Engineer: The target is a flagellar protein: MDPRIQSLHRPLPIPERRPVNQKPSSSFQQFLQEAKEIKVSKHAMERMRDRKIEISEQTWSQIGERMTEASKKGVDQSLVVLNDAALVVSSKNRTVVTAMDRNEAQSQIFTNINGTMFVYE

The starting nanobody, numbered sequentially like the target, is: QVQLVESGGGLVQAGGSLRLSCAASGITLSTYIMGWYRQAPGKERELVAGISTNGRLTYYADSVKGRFTISRDNAKNTVYLQMNSLKPEDTAVYYCAAYGAYYSNDAYWGQGTQVTVSS

Predicted structure:
């Protein structure tokens, strides 16, 4: 949310239109991407947006910790089960590979998963 | 309630220095990427500096490289911008911002502190 003088009295935790990223500050967008603790593939990001999957920063932090633990145990891909969604993550690459809502997850057959983690939100 | 409160702004002569602080309450900054922005009257907001959660990655706009330094003290839940060799062009309202280090939509902004650099 842009804190422009005229409108900055509004509380901005509403990630409303976080305008999108488009172009502006492309060097800043690059910095933000490099500074992120977990990568989200383009595919996963689109699916999360389309299914309105929103994950809090605290929940993301827990996922990141579990991915670190999994990587130390040699787990490559994991299924992360959340309250209303499921993610497939590569713990080795610290990347979210795909995402789905719980209805989709109920009918999926997951392959190449050698770990599962439940993260209660 | 999350708040980011900037301080340290003021009037300074060209060539001088100021140190801005941004103290947070209601969130723990150690999991947030922090940035400083500025906006001069009639101009678009621009990012000035950014710093990763642990401080190991930083970013500076070309216009301030070598003159400004961003730092953080996670134990004090505060981020700083040391501004040296100030120029009249640095006159603006300076804002700190916190962004989630993951793909949440969390973003928080302060109310700003005025910096005015006179000739």
């Amino acid at each position: 949310m842009d804190p422009r003088i005229q409108s900055l009295h509004r509380p901005l935790p509403i990630p409303e239109r976080r305008p999108v990223n488009q172009k502006p500050s492309s060097s800043f967008q690059q910095f933000l991407q490099e500074a992120k603790e977990i990568k989200v593939s383009k595919h996963a990001m689109e699916r999360m947006r389309d299914r309105k999957i929103e994950i809090s920063e605290q929940t993301w932090s827990q996922i990141g910790e579990r991915m670190t633990e999994a990587s130390k145990k040699g787990v490559d891909q994991s299924l992360v089960v959340l309250n209303d969604a499921a993610l497939v993550v590569s713990s080795k690459n610290r990347t979210v590979v795909t995402a789905m809502d719980r209805n989709e997850a109920q009918s999926q057959i997951f392959t190449n998963i050698n770990g599962t983690m439940f993260v209660y939100e | 309630q999350v708040q980011l409160v900037e301080s340290g702004g003021g009037l300074v002569q060209a060539g001088g220095s100021l140190r801005l602080s941004c103290a947070a309450s209601g969130i723990t900054l150690s999991t947030y990427i922090m940035g400083w922005y500025r906006q001069a009257p009639g101009k678009e907001r621009e990012l000035v500096a950014g710093i990763s959660t642990n401080g190991r990655l930083t970013y500076y706009a070309d216009s301030v490289k070598g003159r400004f330094t961003i730092s953080r003290d996670n134990a004090k839940n505060t981020v700083y911008l040391q501004m040296n060799s100030l120029k009249p062009e640095d006159t603006a309202v300076y804002y700190c911002a916190a962004y989630g280090a993951y793909y949440s939509n969390d973003a928080y902004w302060g109310q700003g502190t005025q910096v005015t650099v006179s000739s």

Analyst: All structures and outcomes here are model predictions, untested by experiment.

Engineer: Suppose G100L and D106G enter the binder's CDR3. What happens to binding?

Analyst: It is predicted to weaken, with no reliable pose. G100 had a backbone hydrogen bond to target K36, and leucine may crowd that spot. Removing D106's negative charge near target E57 sounds helpful, but the pair still loses.

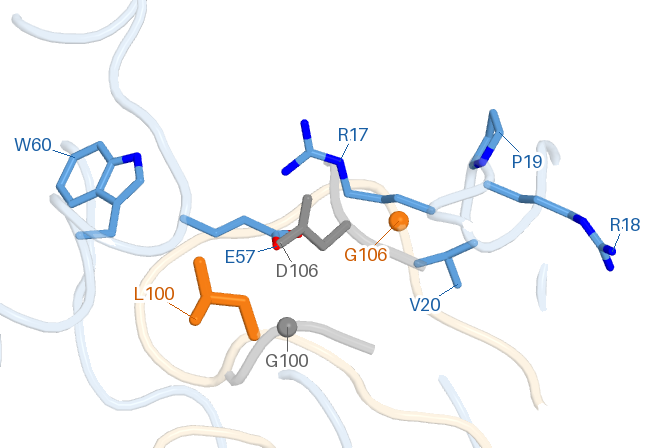
G100L and D106G near target E57 and W60, with old side chains gray, new ones orange and target residues blue. Only one of the repeated predictions is pictured each time, with dashes for its possible hydrogen bonds; a bond that most other predictions lack is treated as absent in the text.

Engineer: Do Y59H in CDR2 and Y102H in CDR3 weaken or strengthen the grip?

Analyst: They strengthen the predicted grip, and both carry forward. As the pose shifts, H59 adds target F28 to its contacts with S27 and F31. H102 gives up packing on target E37 and S61 but gains another hydrogen bond to E57. Either mutation could be responsible.

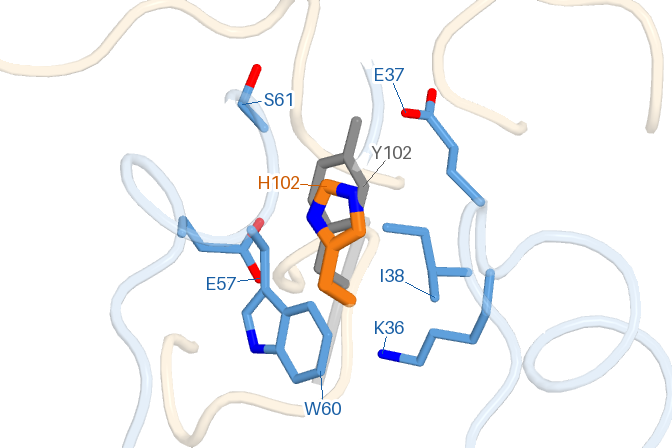
Y102H among target I38, E57 and W60.

Engineer: Up, down or flat: binding after H102R and Y103F?

Analyst: Far down, in the prediction, with no dependable pose. H102 lay against target I38, E57 and W60, and Y103 against V40, M45 and M48. Arginine may fit poorly where a ring sat, or tyrosine's hydroxyl may matter.

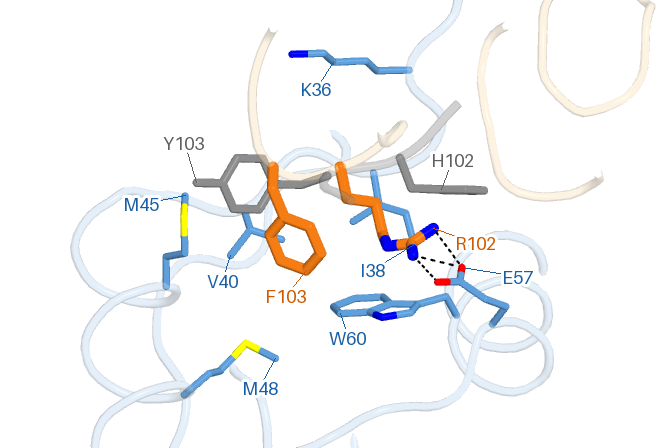
H102R and Y103F near target I38, V40, M45 and W60.

Engineer: What do L57K and A101S do to binding?

Analyst: They weaken predicted binding and leave the pose uncertain. Binder L57 rested on the target's helical F31, E34 and A35, a largely nonpolar patch that may disfavor lysine. A101 bonded to target E37 and E57 through its backbone, which serine could in principle still do.

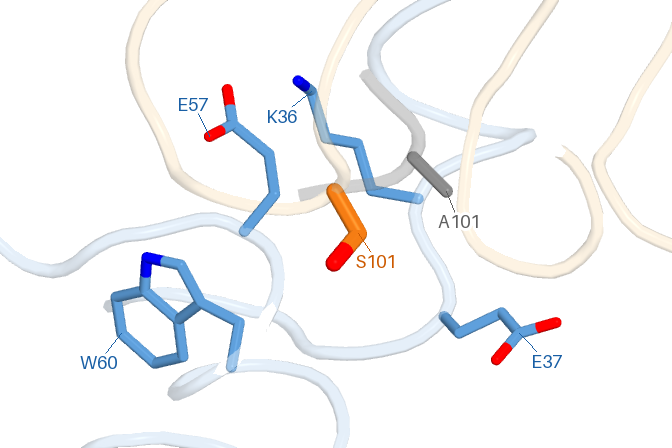
A101S beside target E37 and E57.

Engineer: Suppose the candidate carries I33V in CDR1 and T53L in CDR2?

Analyst: Binding would probably weaken greatly, and no clear pose emerges. Valine shortens the side chain that touched target F31 and A35, while leucine lacks the hydroxyl that lets threonine hydrogen-bond to target E37.

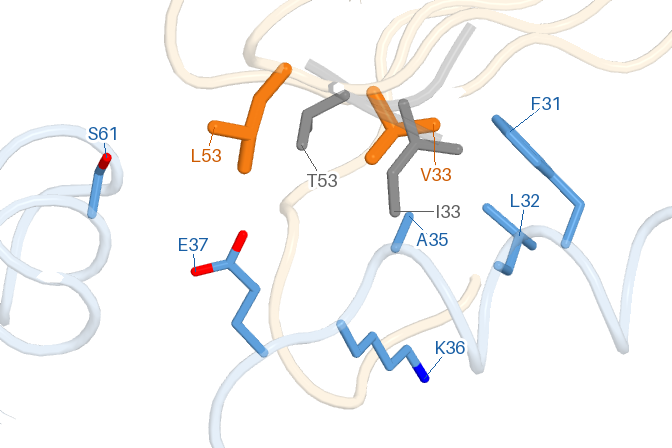
I33V and T53L near target F31, A35 and E37.

Engineer: Do A101K and A107E weaken or strengthen the grip?

Analyst: They strengthen the predicted grip greatly, making this the best design so far. K101 keeps alanine's backbone bonds and adds a salt bridge to target E37, which binder T53 releases as the pose shifts. Position 107 has no lasting target contact before or after, so the bridge is the likelier explanation, though it isn't isolated.

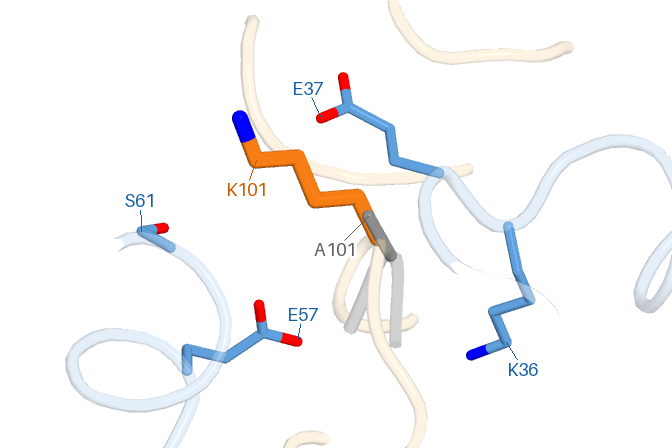
A101K with target E37 and E57.

Engineer: Up, down or flat after Y103V and S104N?

Analyst: Sharply down, by prediction, without a trustworthy pose. Valine probably cannot span target K36, K39, V40 and M45 as Y103 did. Asparagine may be too large where S104 nestled against target S56 and hydrogen-bonded to E57.

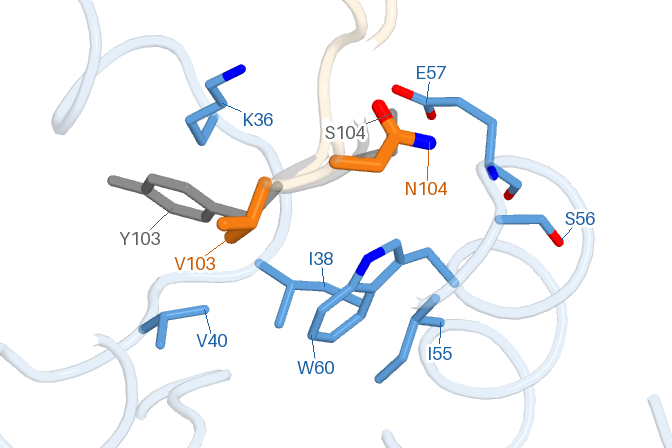
Y103V and S104N laid onto the earlier pose, near target V40, S56 and E57.

Engineer: What do I51R in CDR2 and Y103L do?

Analyst: They weaken predicted binding substantially. Position 51 only grazes target F31 either way. In a shifted pose, L103 touches target V40 and W60 but loses K36, K39 and M45, suggesting that hydrophobicity cannot replace the ring's reach.

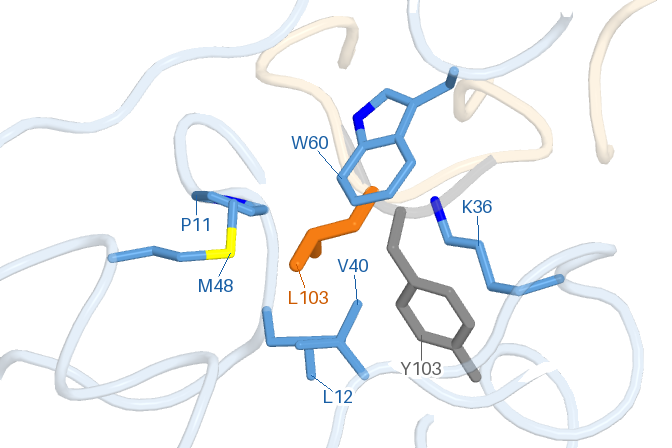
Y103L near target K36, V40 and W60, with the old binder laid onto the new pose.

Engineer: Suppose K101D and S104D go in?

Analyst: Binding would likely fall steeply, with no settled pose. Aspartates replace the partners of target E37 and E57, so a salt bridge and a hydrogen bond plausibly give way to repulsion.

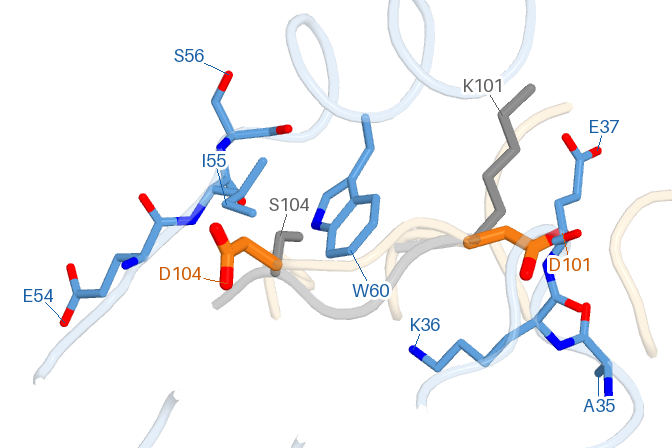
K101D and S104D laid onto the earlier pose, near target E37 and S56.

Engineer: Do L57T and S104K weaken or strengthen the grip?

Analyst: They weaken it greatly in the model, which finds no convincing pose. Threonine offers target F31 less nonpolar surface than leucine. Lysine complements target E57 in charge, but may not fit serine's space.

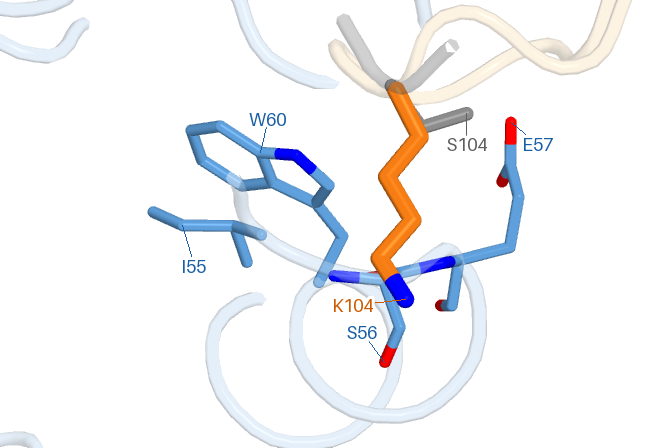
S104K laid onto the earlier pose, beside target S56 and E57.

Engineer: Up, down or flat after L57D and K101S?

Analyst: Far down, as predicted binding goes, and the pose is unresolved. Aspartate brings negative charge to leucine's place beside target F31 and E34, and serine cannot form the salt bridge to target E37.

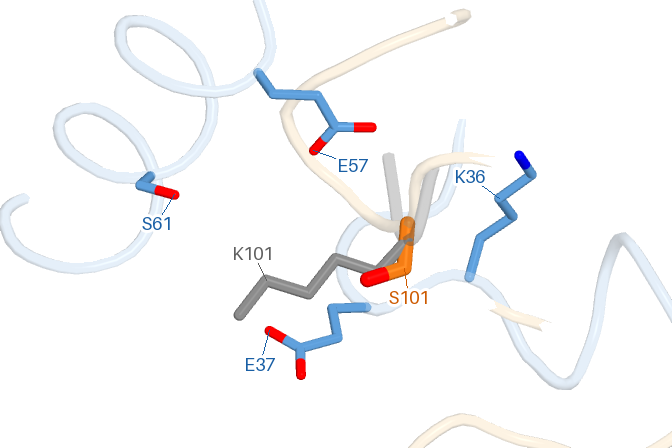
K101S laid onto the earlier pose, near target E37 and E57.

Engineer: What do H59Y and K101A do?

Analyst: They weaken predicted binding greatly. Y59 loses target F28, and A101 keeps the backbone bonds but loses the salt bridge. Binder T53 regains its hydrogen bond to target E37 as the pose shifts, apparently without compensating.

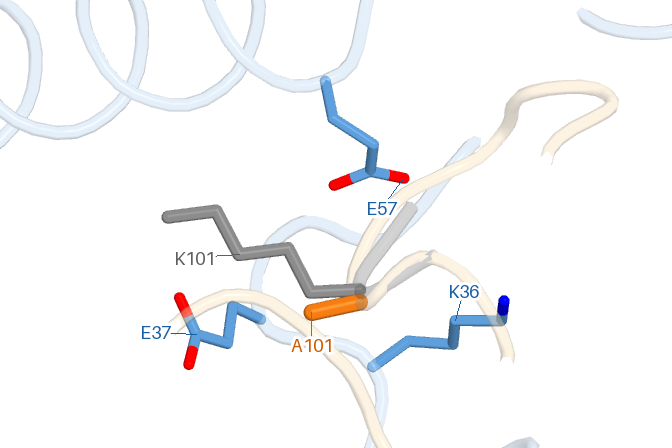
K101A near target E37, with the old binder laid onto the new pose.

Engineer: Suppose the mutations are L57S and K101E?

Analyst: Binding would probably weaken drastically, with no credible pose. Serine offers little to replace leucine's packing on target F31, and glutamate sets a like charge against target E37.

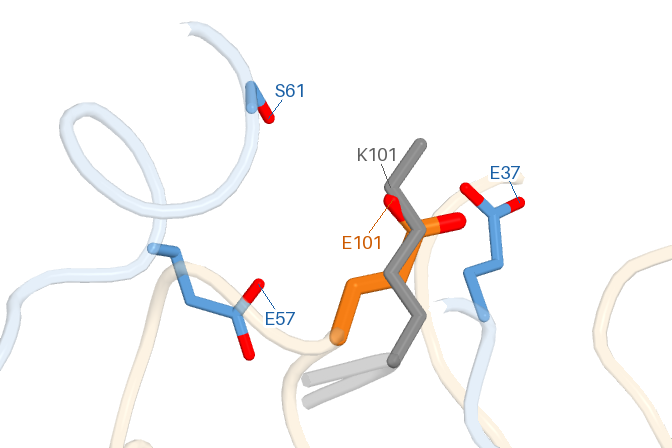
K101E laid onto the earlier pose, near target E37 and E57.

Engineer: Do K101R and H102Y weaken or strengthen the grip?

Analyst: They strengthen the predicted grip, giving a new best design so far. R101 keeps the salt bridge to target E37, though its backbone bond to E57 goes. Y102 trades one hydrogen bond to target E57 for packing on E37. Arginine's broad charged group or the larger ring could account for the gain.

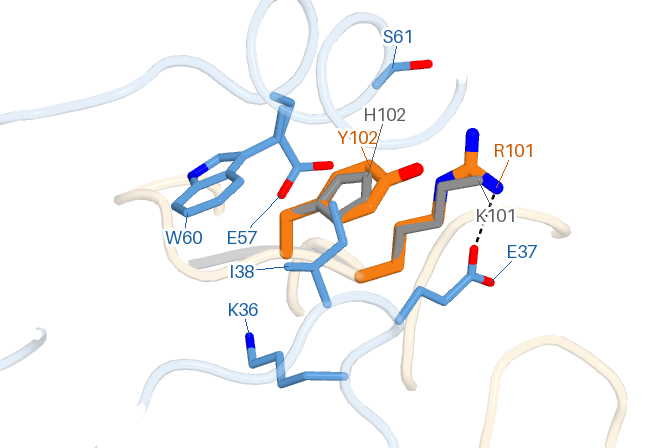
K101R and H102Y near target E37, I38 and W60, with the old binder laid onto the new pose.

Engineer: Up, down or flat after H59L and Y102H?

Analyst: Down, in the prediction. L59 keeps target F28 and F31 but loses S27. H102 again exchanges packing on target E37 for a hydrogen bond to E57, and binder R101 gains one to target S61. Y102H has now appeared in both a gain and a loss, so its own effect is unclear.

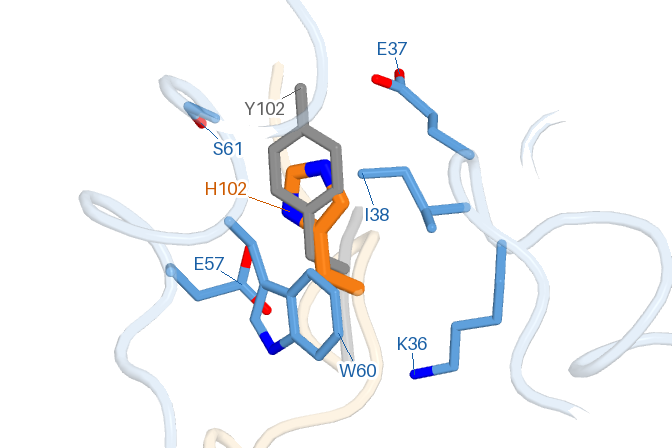
Y102H among target E37, E57, W60 and S61.

Engineer: What do I33L and S104D do?

Analyst: They weaken predicted binding severely, leaving no reliable pose. Leucine branches differently from the isoleucine that fitted target F31, A35 and K36. Aspartate probably repels target E57, serine's former partner.

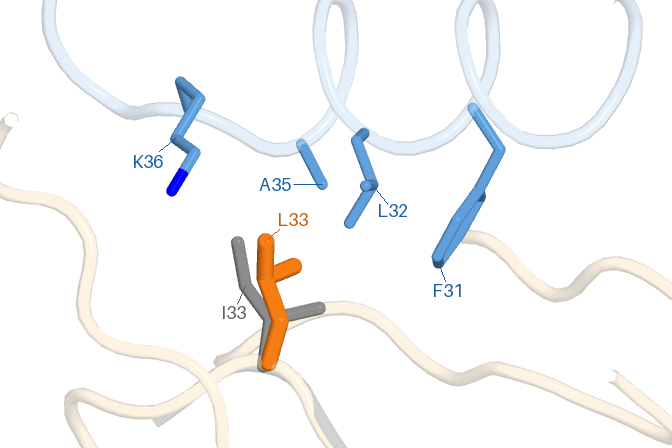
I33L laid onto the earlier pose, near target F31, A35 and K36.

Engineer: Suppose I51Y and G100F are introduced?

Analyst: Binding would likely weaken a lot. Position 51 still only brushes target F31. F100 keeps the backbone bond to target K36 and presses on E57, while the pose shifts and binder Y102 loses its hold on E57. The added bulk may displace the loop.

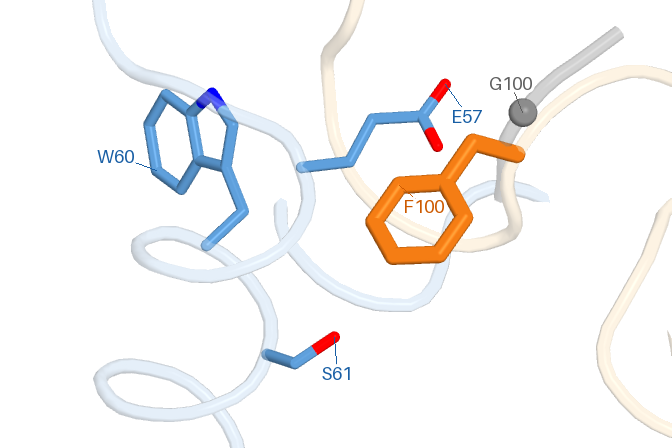
G100F near target E57, W60 and S61.

Engineer: Do L57Y and G100A weaken or strengthen the grip?

Analyst: They weaken the predicted grip greatly. In a shifted pose, binder Y57 scarcely reaches target F31 and E34, and loses A35. A100 retains the bond to target K36 and adds contact with E57. Lost helix packing, crowding at 100, or both may be to blame.

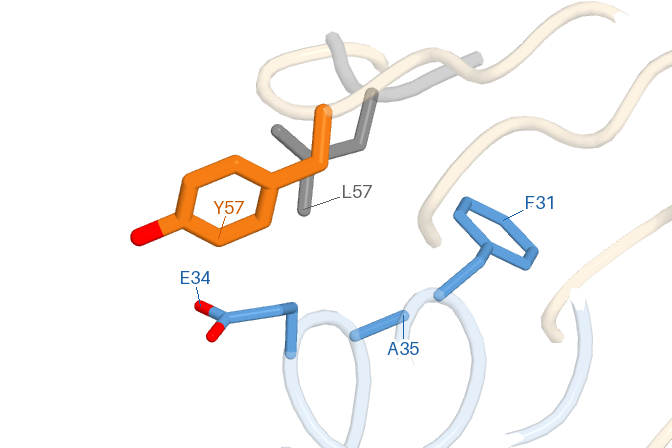
L57Y beside target F31, E34 and A35.

Engineer: Which design comes out best overall?

Analyst: The one carrying Y59H, A101R and A107E, predicted to bind far better than the start, with a confidently modelled interface: QVQLVESGGGLVQAGGSLRLSCAASGITLSTYIMGWYRQAPGKERELVAGISTNGRLTHYADSVKGRFTISRDNAKNTVYLQMNSLKPEDTAVYYCAAYGRYYSNDEYWGQGTQVTVSS

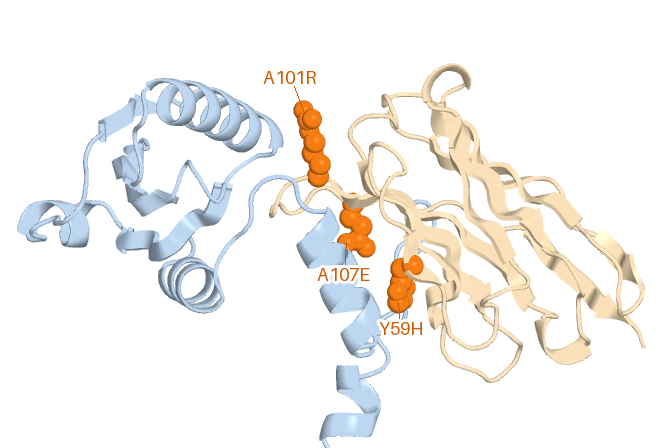
The final complex, with the target pale blue, the binder pale orange and side chains that differ from the start as orange spheres.

Engineer: What does this target want from a binder?

Analyst: Mutations came in pairs, so single-position preferences are inferences. Against the target's F28, F31 and A35, the predictions favor nonpolar packing from binder I33, L57 and framework L47, plus histidine at 59.

In CDR3, they favor glycine at 100 and a long positive side chain at 101, which pairs with target E37 through both charge and backbone. Position 102 suits tyrosine or histidine against target I38 and W60, 103 suits tyrosine across V40 and M45, and 104 suits a small serine bonding to E57.

They disfavor acids at binder 101 and 104, added bulk at 100 or 104, smaller aliphatic residues at 103, and polar or aromatic replacements for binder L57.